Engineer: The starting design is a 63-residue minibinder: SVQEMFLRFAKEALKKYPNDEKAALAYVSKKLKELFARGIIDELDLIKYNSMAEYYYILYGKQ

Its target is an NGN domain-containing protein from Cytophagales, possibly just one domain of it: MNTFFKQNPNWYAVYTRSRAEKKLHTLLVQKKVECFLPLKKTLSQRTDRKKTIELPLIPSYLFVRITEKEHFDVLNTPGAVCYVRFDGQPAAIPDEQIDYLRQIIINEPRDLTVQYDNFSRGDMVEVRSGPLKGIKAEVIQIRGKERLLLRFESLGYCVHVELPAEELMAYRELAAS

Predicted starting complex, target first:
Amino acid sequence: MNTFFKQNPNWYAVYTRSRAEKKLHTLLVQKKVECFLPLKKTLSQRTDRKKTIELPLIPSYLFVRITEKEHFDVLNTPGAVCYVRFDGQPAAIPDEQIDYLRQIIINEPRDLTVQYDNFSRGDMVEVRSGPLKGIKAEVIQIRGKERLLLRFESLGYCVHVELPAEELMAYRELAAS
Amino acid sequence: SVQEMFLRFAKEALKKYPNDEKAALAYVSKKLKELFARGIIDELDLIKYNSMAEYYYILYGKQ
């Protein structure tokens, strides 16, 4: 059998129809497909009041952890369009990258930003303290402030967050020893 | 539904071209383009079902 998917589960990104991310997530959960839809709490102003809503962090994408057995059924679900490809094949995403994204979202860090990746490579670091402790990722500077950067190369997007000075200080002290 | 029409096209393609994946995919693509030209499906549906045709033939086609 000639397939693009492995027998062991791997994470992949699914491109979705606009505004279909949550419905697709619900349908995939009902099919018992392991999936992850990263959401960001966003302040929404309607007429005369503000409220907090959850919107897809990366619009039109969600992640599935699947084998070759599940791949067709995922696409056969309303709202799914295609798997994100790299070099013509569905691009596997390392498990730890998804775990880091979960950790970042759960801790609701300040100034969480998703944008098209146009950054030069930063230093690889391991966060040594604080709520993001244990994350191994790049650090970049924006206007003199240090930011932790996750690159999702197959999507062409990155996620970056403010890295508090105390977490950076603890990291530098450990590295100097 | 569009999904039902797609499955019919994919099954027809396997019956017509059981040993020729390229011909089977072309058959399905032509049928989908006809639906697109008639306004029955949109561009995202075209992308979706052409992608599903590749996986359908891999999953259910001949080795």
């Amino acid at each position: 059998m000639n397939t693009f998917f492995k027998q062991n589960p791997n994470w992949y990104a699914v491109y979705t129809r606009s505004r279909a991310e949550k419905k697709l997530h619900t349908l995939l959960v009902q099919k018992k497909v392991e999936c992850f839809l990263p959401l960001k709490k966003t302040l929404s102003q309607r007429t005369d009041r503000k409220k907090t809503i959850e919107l897809p962090l990366i619009p039109s994408y969600l992640f599935v952890r699947i084998t070759e057995k599940e791949h067709f059924d995922v696409l056969n679900t309303p709202g799914a369009v295609c798997y994100v490809r790299f070099d013509g094949q569905p691009a596997a995403i390392p498990d730890e990258q998804i775990d880091y994204l979960r950790q970042i979202i759960i801790n609701e860090p300040r100034d969480l930003t998703v944008q098209y990746d146009n950054f030069s490579r930063g230093d690889m670091v391991e966060v040594r303290s604080g709520p993001l402790k244990g994350i191994k990722a790049e650090v970049i500077q924006i206007r003199g402030k240090e930011r932790l950067l996750l690159r999702f190369e197959s999507l062409g997007y990155c996620v970056h967050v403010e890295l508090p000075a105390e977490e950076l200080m603890a990291y530098r002290e450990l590295a100097a020893s | 539904s569009v999904q039902e029409m797609f499955l019919r096209f994919a099954k027809e393609a396997l019956k017509k071209y059981p040993n020729d994946e390229k011909a089977a995919l072309a058959y399905v693509s032509k049928k989908l383009k006809e639906l697109f030209a008639r306004g029955i499906i949109d561009e995202l549906d075209l992308i979706k079902y052409n992608s599903m045709a590749e996986y359908y033939y891999i999953l259910y086609g001949k080795q």

How does the binder sit?

Analyst: It has no reliable placement on the target. All structures and binding effects here come from evaluating modelled interfaces, not from measurement.

Engineer: What does Q3Y do in the binder's first helix, where Gln3 has no assignable partner?

Analyst: It is predicted to boost binding, and becomes the template, the design that further substitutions build on. The binder now has a defined pose, with Tyr3 against target Asn76. The ring may provide a broader packing surface.

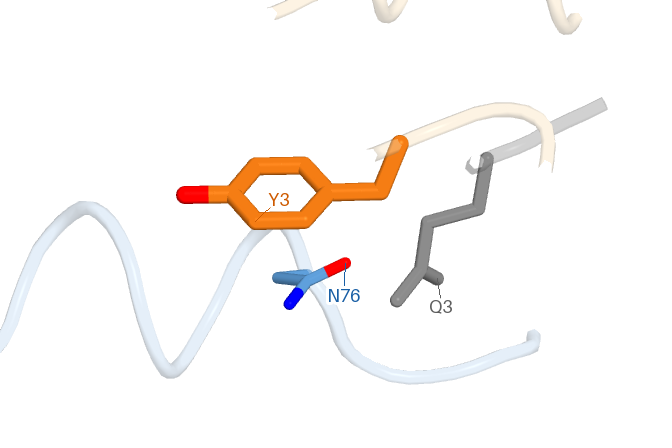
Q3Y is shown by target Asn76, with the old side chain gray, the new one orange and target residues blue. Dashes in these pictures mark polar contacts in a single prediction; a bond that most other predictions lack is treated as absent in the text.

Engineer: Tyr55, in the binder's third helix, touches target Phe4, Phe5, His71, Leu75 and Tyr83. What about Y55F?

Analyst: It is predicted to be neutral, so tyrosine stays. Phenylalanine meets the same residues, suggesting that the ring matters more than the hydroxyl in this largely hydrophobic patch.

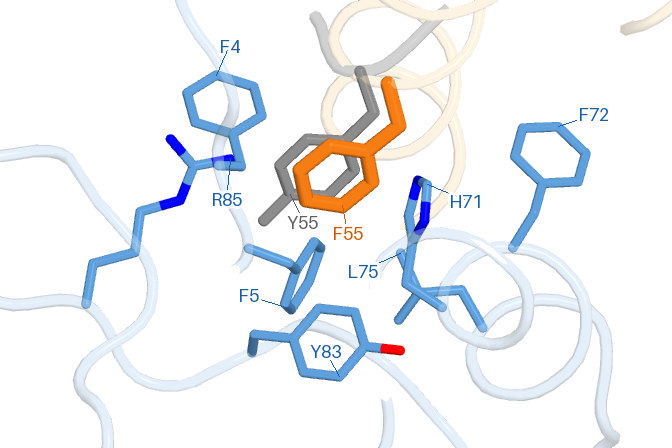
Y55F is shown among target Phe4, Phe5, His71, Leu75 and Tyr83.

Engineer: On that helix, Leu44 touches target Arg17, and Ile47 touches target Val81 and Cys82. How does L44H+I47L fare?

Analyst: Predicted binding is much weaker, and the pose becomes uncertain. Histidine adds polarity and leucine moves a branch point, but their effects cannot be separated.

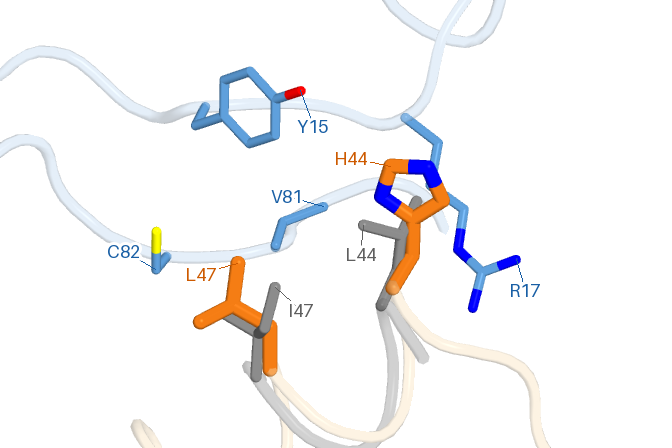
L44H+I47L is shown with target Tyr15, Arg17, Val81 and Cys82.

Engineer: Binder Lys48 hydrogen-bonds to the target backbone at Leu75, Thr77 and Ala80, and rests against Val81. What follows from K48M?

Analyst: Computed binding goes down sharply, leaving no dependable pose. Methionine is similarly long but cannot donate hydrogen bonds, so a backbone anchor is probably lost.

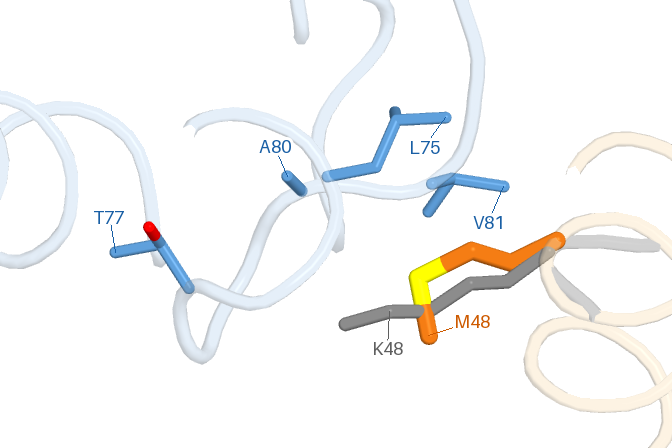
K48M is overlaid on the template's pose beside target Leu75, Thr77, Ala80 and Val81.

Engineer: And I47Y, replacing the isoleucine against target Val81 and Cys82?

Analyst: That is computed to be highly unfavorable. The binder cannot be placed with confidence, perhaps because the ring is too bulky for this spot.

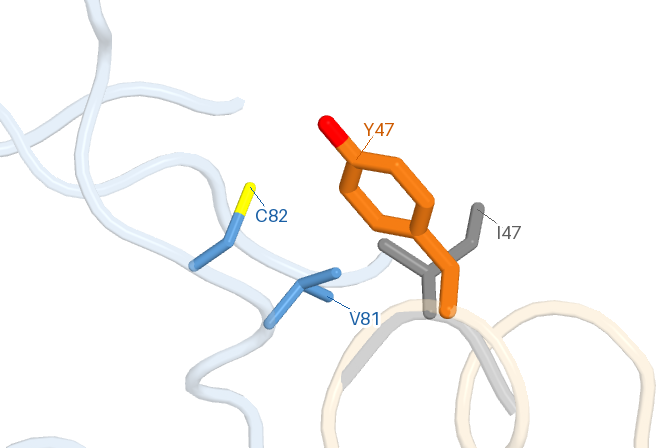
I47Y is shown beside target Val81 and Cys82.

Engineer: Late in the third helix, Ile58 touches target Phe4, while Leu59 touches target His71 and Phe72. What does I58K+L59M do?

Analyst: Predicted binding is stronger, and both substitutions enter the template. Each keeps its partners, while binder Tyr55 gains packing with target Arg85 and binder Lys48 loses its bond to target Thr77. Flexible side chains may fit better, though neither earns the credit alone.

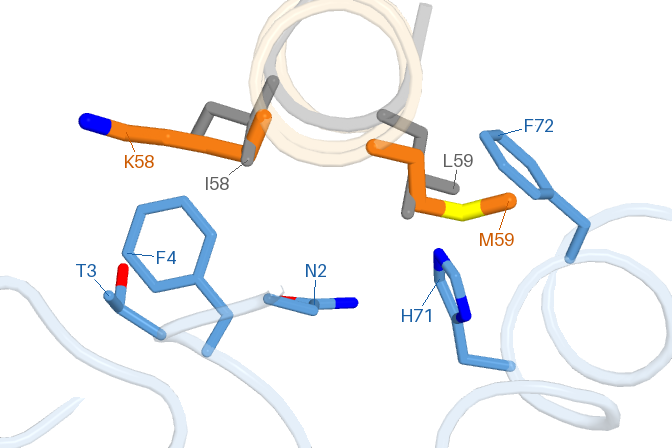
I58K+L59M is shown with target Asn2, Thr3, Phe4, His71 and Phe72.

Engineer: Y3T+K58L changes the residues lying against target Asn76 and Phe4. How does that mutant compare?

Analyst: Computed binding goes down. Thr3 only grazes Asn76, and Leu58 meets target Asn2 instead. Elsewhere, the binder regains the Thr77 bond and adds packing on Asn76, but loses some on Val81 and Arg85. Either substitution could be responsible.

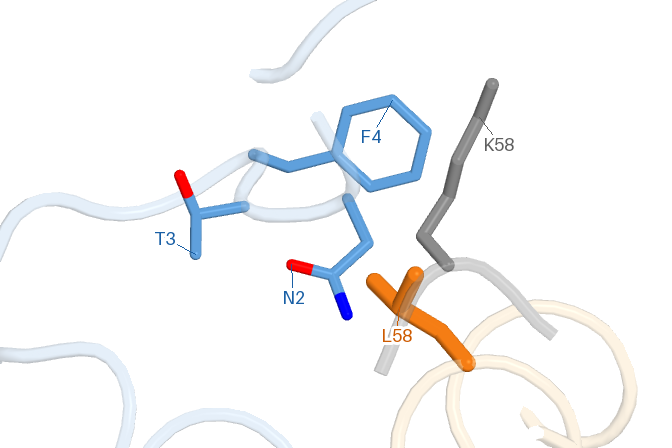
K58L is shown near target Asn2, Thr3 and Phe4.

Engineer: Binder Asp45 forms a salt bridge with target Arg17. What about D45T?

Analyst: It is predicted to diminish binding. Threonine hydrogen-bonds to Arg17, but a neutral hydroxyl seems a poor replacement for the negative charge.

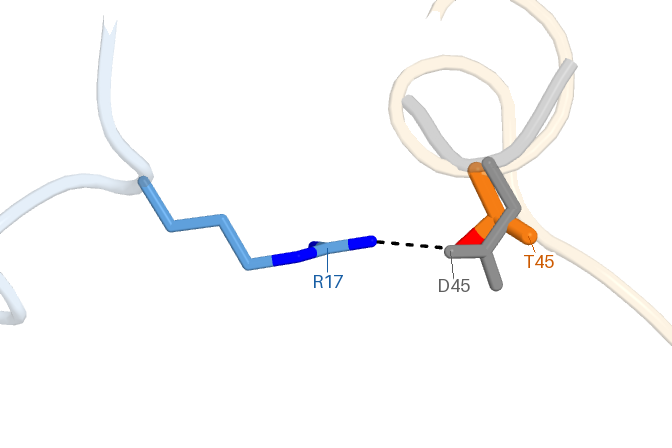
D45T is shown beside target Arg17.

Engineer: Phe36, in the binder's second helix, has no consistent target contact. How does F36K fare?

Analyst: Computed binding is essentially unchanged, and the template stays. Lysine finds no lasting partner either, which probably explains it.

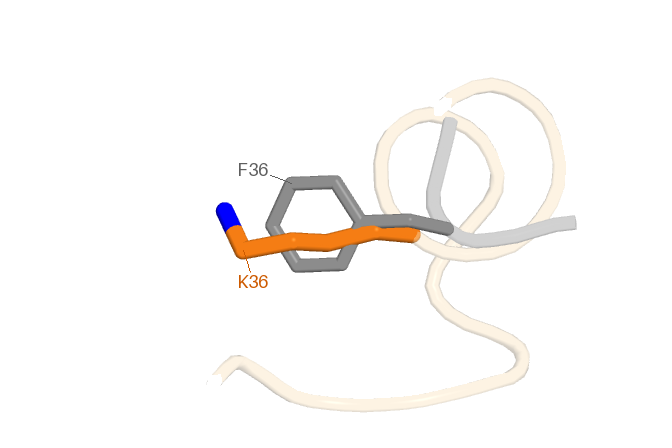
F36K is shown with no target residue close enough to draw.

Engineer: Back on the third helix, Met52 lies against target Phe72 and Leu75. What happens with M52G?

Analyst: It is predicted to be strongly deleterious. Glycine hardly reaches either residue, and binder Met59 loses Phe72. Added contacts from binder Phe6 and Lys48 do not compensate. Glycine likely leaves a hydrophobic gap and may loosen the helix.

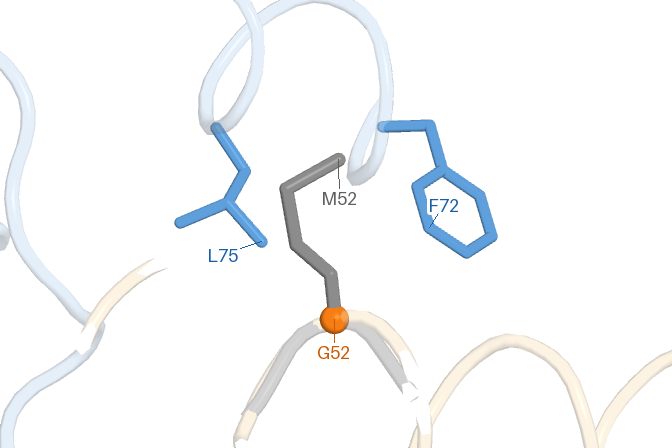
M52G is shown with target Phe72 and Leu75.

Engineer: And Y3R, replacing the ring against target Asn76?

Analyst: Predicted binding is weaker. Arginine still touches Asn76, but binder Tyr55 loses its packing on target Arg85. A ring may support the pose better, although the contacts do not show how.

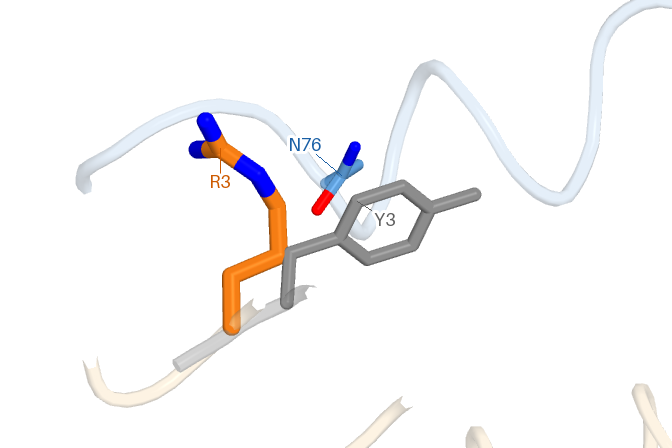
Y3R is shown beside target Asn76.

Engineer: Asp42, in a binder loop, also has a salt bridge to target Arg17. What does D42S do?

Analyst: Computed binding falls steeply, and no clear pose remains. Serine is uncharged, so the charge pair may help locate the binder.

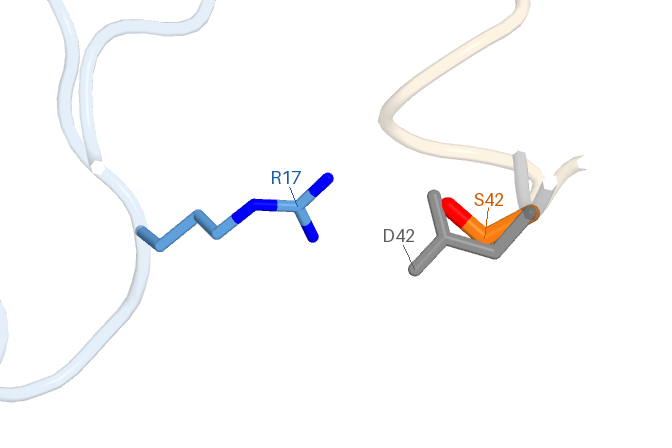
D42S is shown near target Arg17.

Engineer: What about Y3R+Y55N? Binder Tyr3 touches target Asn76. Binder Tyr55 contacts target Phe4, Phe5, His71, Leu75, Tyr83, Arg85 and Pro90, with a hydrogen bond to Arg85.

Analyst: The pair is computed to be very unfavorable, and the placement becomes unreliable. Y3R alone costs less, suggesting that small, polar asparagine adds harm by vacating the hydrophobic patch.

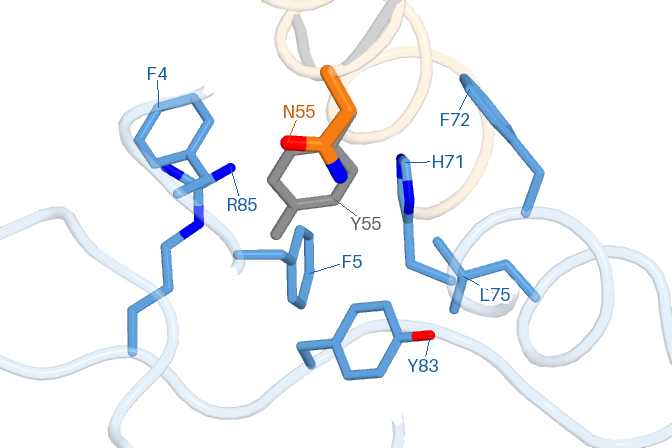
Y55N is overlaid on the template's pose among target Phe4, Phe5, His71, Leu75, Tyr83 and Arg85.

Engineer: Binder Glu54 touches target Phe4 and forms a salt bridge with target Arg85. How does E54D compare?

Analyst: It is predicted to diminish binding. Both interactions persist, so the contacts do not explain the loss. The shorter side chain might make them with poorer geometry.

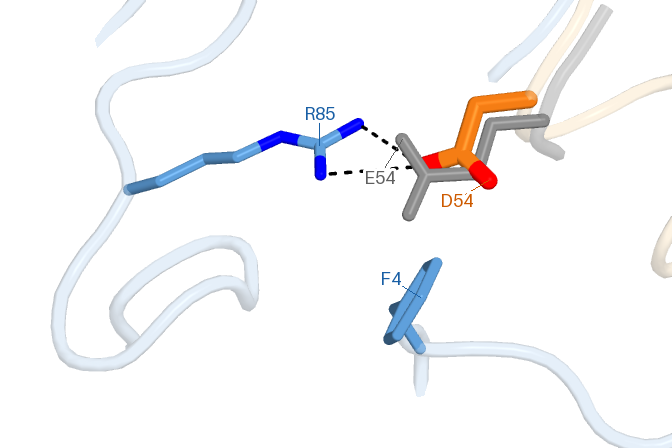
E54D is shown with target Phe4 and Arg85.

Engineer: What does I47V do, where isoleucine meets target Val81 and Cys82?

Analyst: Predicted binding holds about level, so Ile47 stays. Valine keeps both contacts. Unlike tyrosine, it shares isoleucine's compact, beta-branched shape, which appears to suit this site.

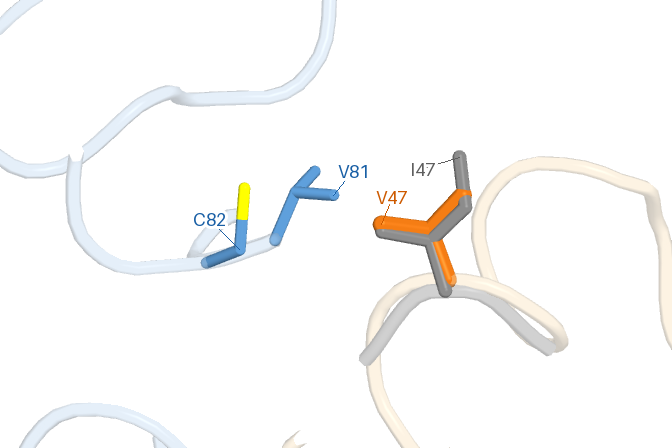
I47V is shown beside target Val81 and Cys82.

Engineer: And D42R, at the loop aspartate paired with target Arg17?

Analyst: Predicted binding is far weaker, with no trustworthy pose. The two arginines could repel, although D42S suggests that losing the acid is enough.

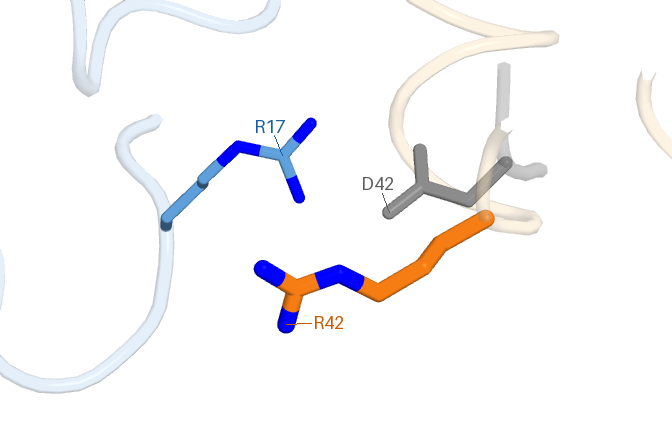
D42R is shown near target Arg17.

Engineer: Ser51, in the third helix, only brushes target Leu75, Val81, Cys82 and Arg85. What follows from S51E?

Analyst: Computed binding goes up greatly, and this mutant becomes the template. Glu51 packs against target Leu75 and Cys82, hydrogen-bonds to the Tyr83 backbone and forms a salt bridge with Arg85. Its length and charge probably satisfy partners that serine cannot. On the binder, Lys48 also regains target Thr77 and Met52 reaches target Asn76, while Tyr55 gives up packing on target Arg85 and Pro90.

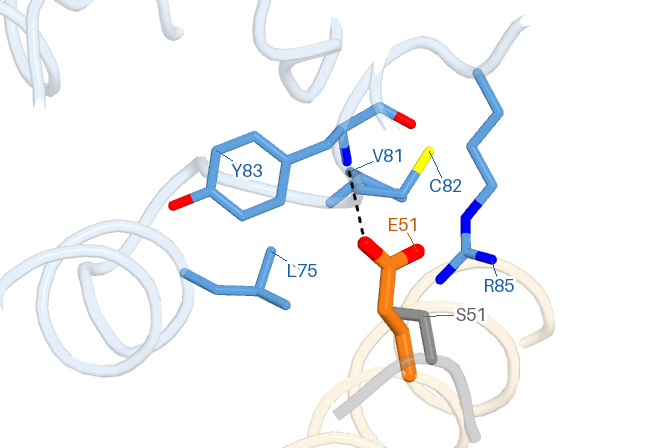
S51E is shown among target Leu75, Val81, Cys82, Tyr83 and Arg85.

Engineer: How does L44W+Y55S fare? Binder Leu44 touches target Arg17 and Val81. Binder Tyr55 sits among target Phe4, Phe5, His71, Phe72, Leu75 and Tyr83, and hydrogen-bonds to Arg85.

Analyst: This mutant is predicted to be severely deleterious. Trp44 keeps leucine's partners, whereas Ser55 touches only His71 and Phe72, with a hydrogen bond to His71. Lost ring packing is a plausible cause, but tryptophan's bulk may contribute.

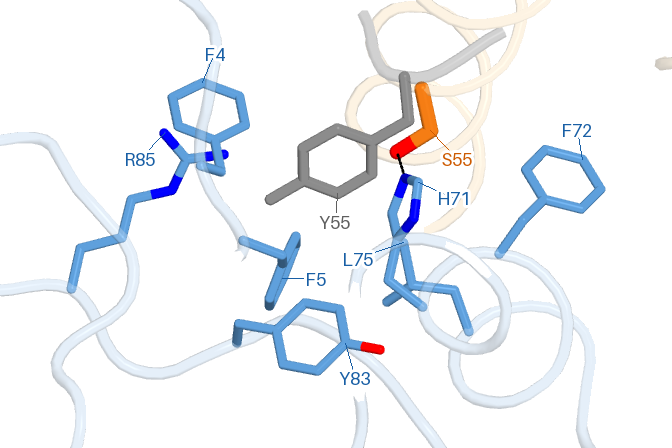
Y55S is shown among target Phe4, Phe5, His71, Phe72, Leu75, Tyr83 and Arg85.

Engineer: Ala23, in the second helix, has no regular target partner. What about A23K?

Analyst: It is predicted to be neutral and is not kept. Lysine makes no stable contact either, so the position seems to lie outside the interface.

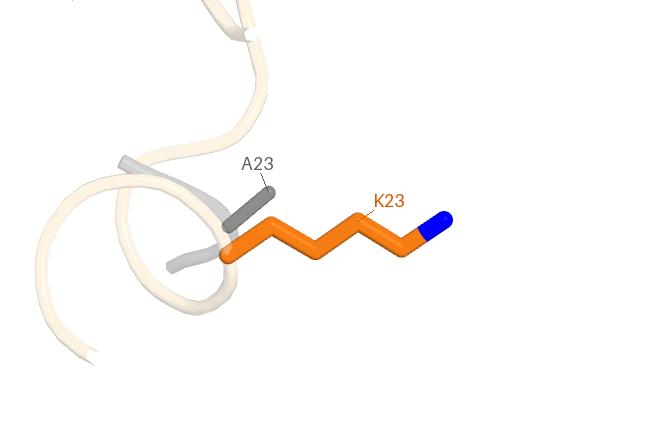
A23K is shown with no target residue close enough to draw.

Engineer: Which design comes out best overall?

Analyst: The one carrying Q3Y+S51E+I58K+L59M, with a confidently modelled interface and far stronger predicted binding than the start: SVYEMFLRFAKEALKKYPNDEKAALAYVSKKLKELFARGIIDELDLIKYNEMAEYYYKMYGKQ

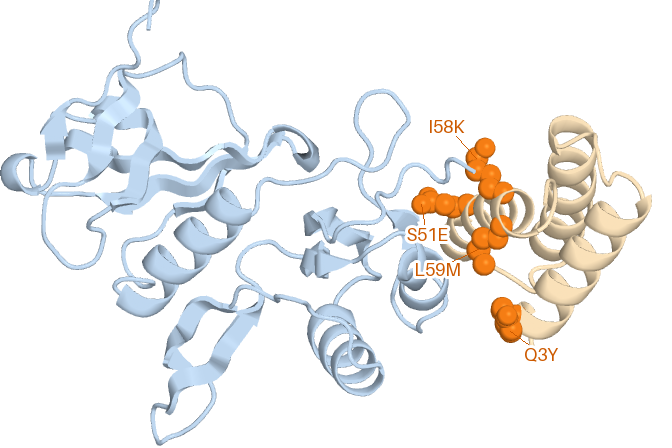
The final complex shows the target in pale blue and the binder in pale orange, with side chains that differ from the start as orange spheres.

Engineer: What does this target want from a binder?

Analyst: The predictions favor a third helix that combines hydrophobic packing with polar anchors. Binder position 55 suits an aromatic ring in the patch around target Phe4, Leu75 and Tyr83. Binder Met52 covers target Phe72 and Leu75, and isoleucine or valine at 47 fits against target Val81 and Cys82.

Around these, the favored binder residues are Asp42 and Asp45 for target Arg17, Glu51 and Glu54 for target Arg85, and Lys48 for the target backbone at Leu75, Thr77 and Ala80. Binder Tyr3 is preferred against target Asn76, and Lys58 and Met59 are supported as a pair. Binder Tyr56 touches target Phe72, but its importance is untested.

The predictions argue against removing the acids, shortening Glu54, taking away Lys48's amine, putting tyrosine at 47 or placing glycine at 52. Small polar residues at 55 also look unfavorable, though that evidence comes only from double mutants.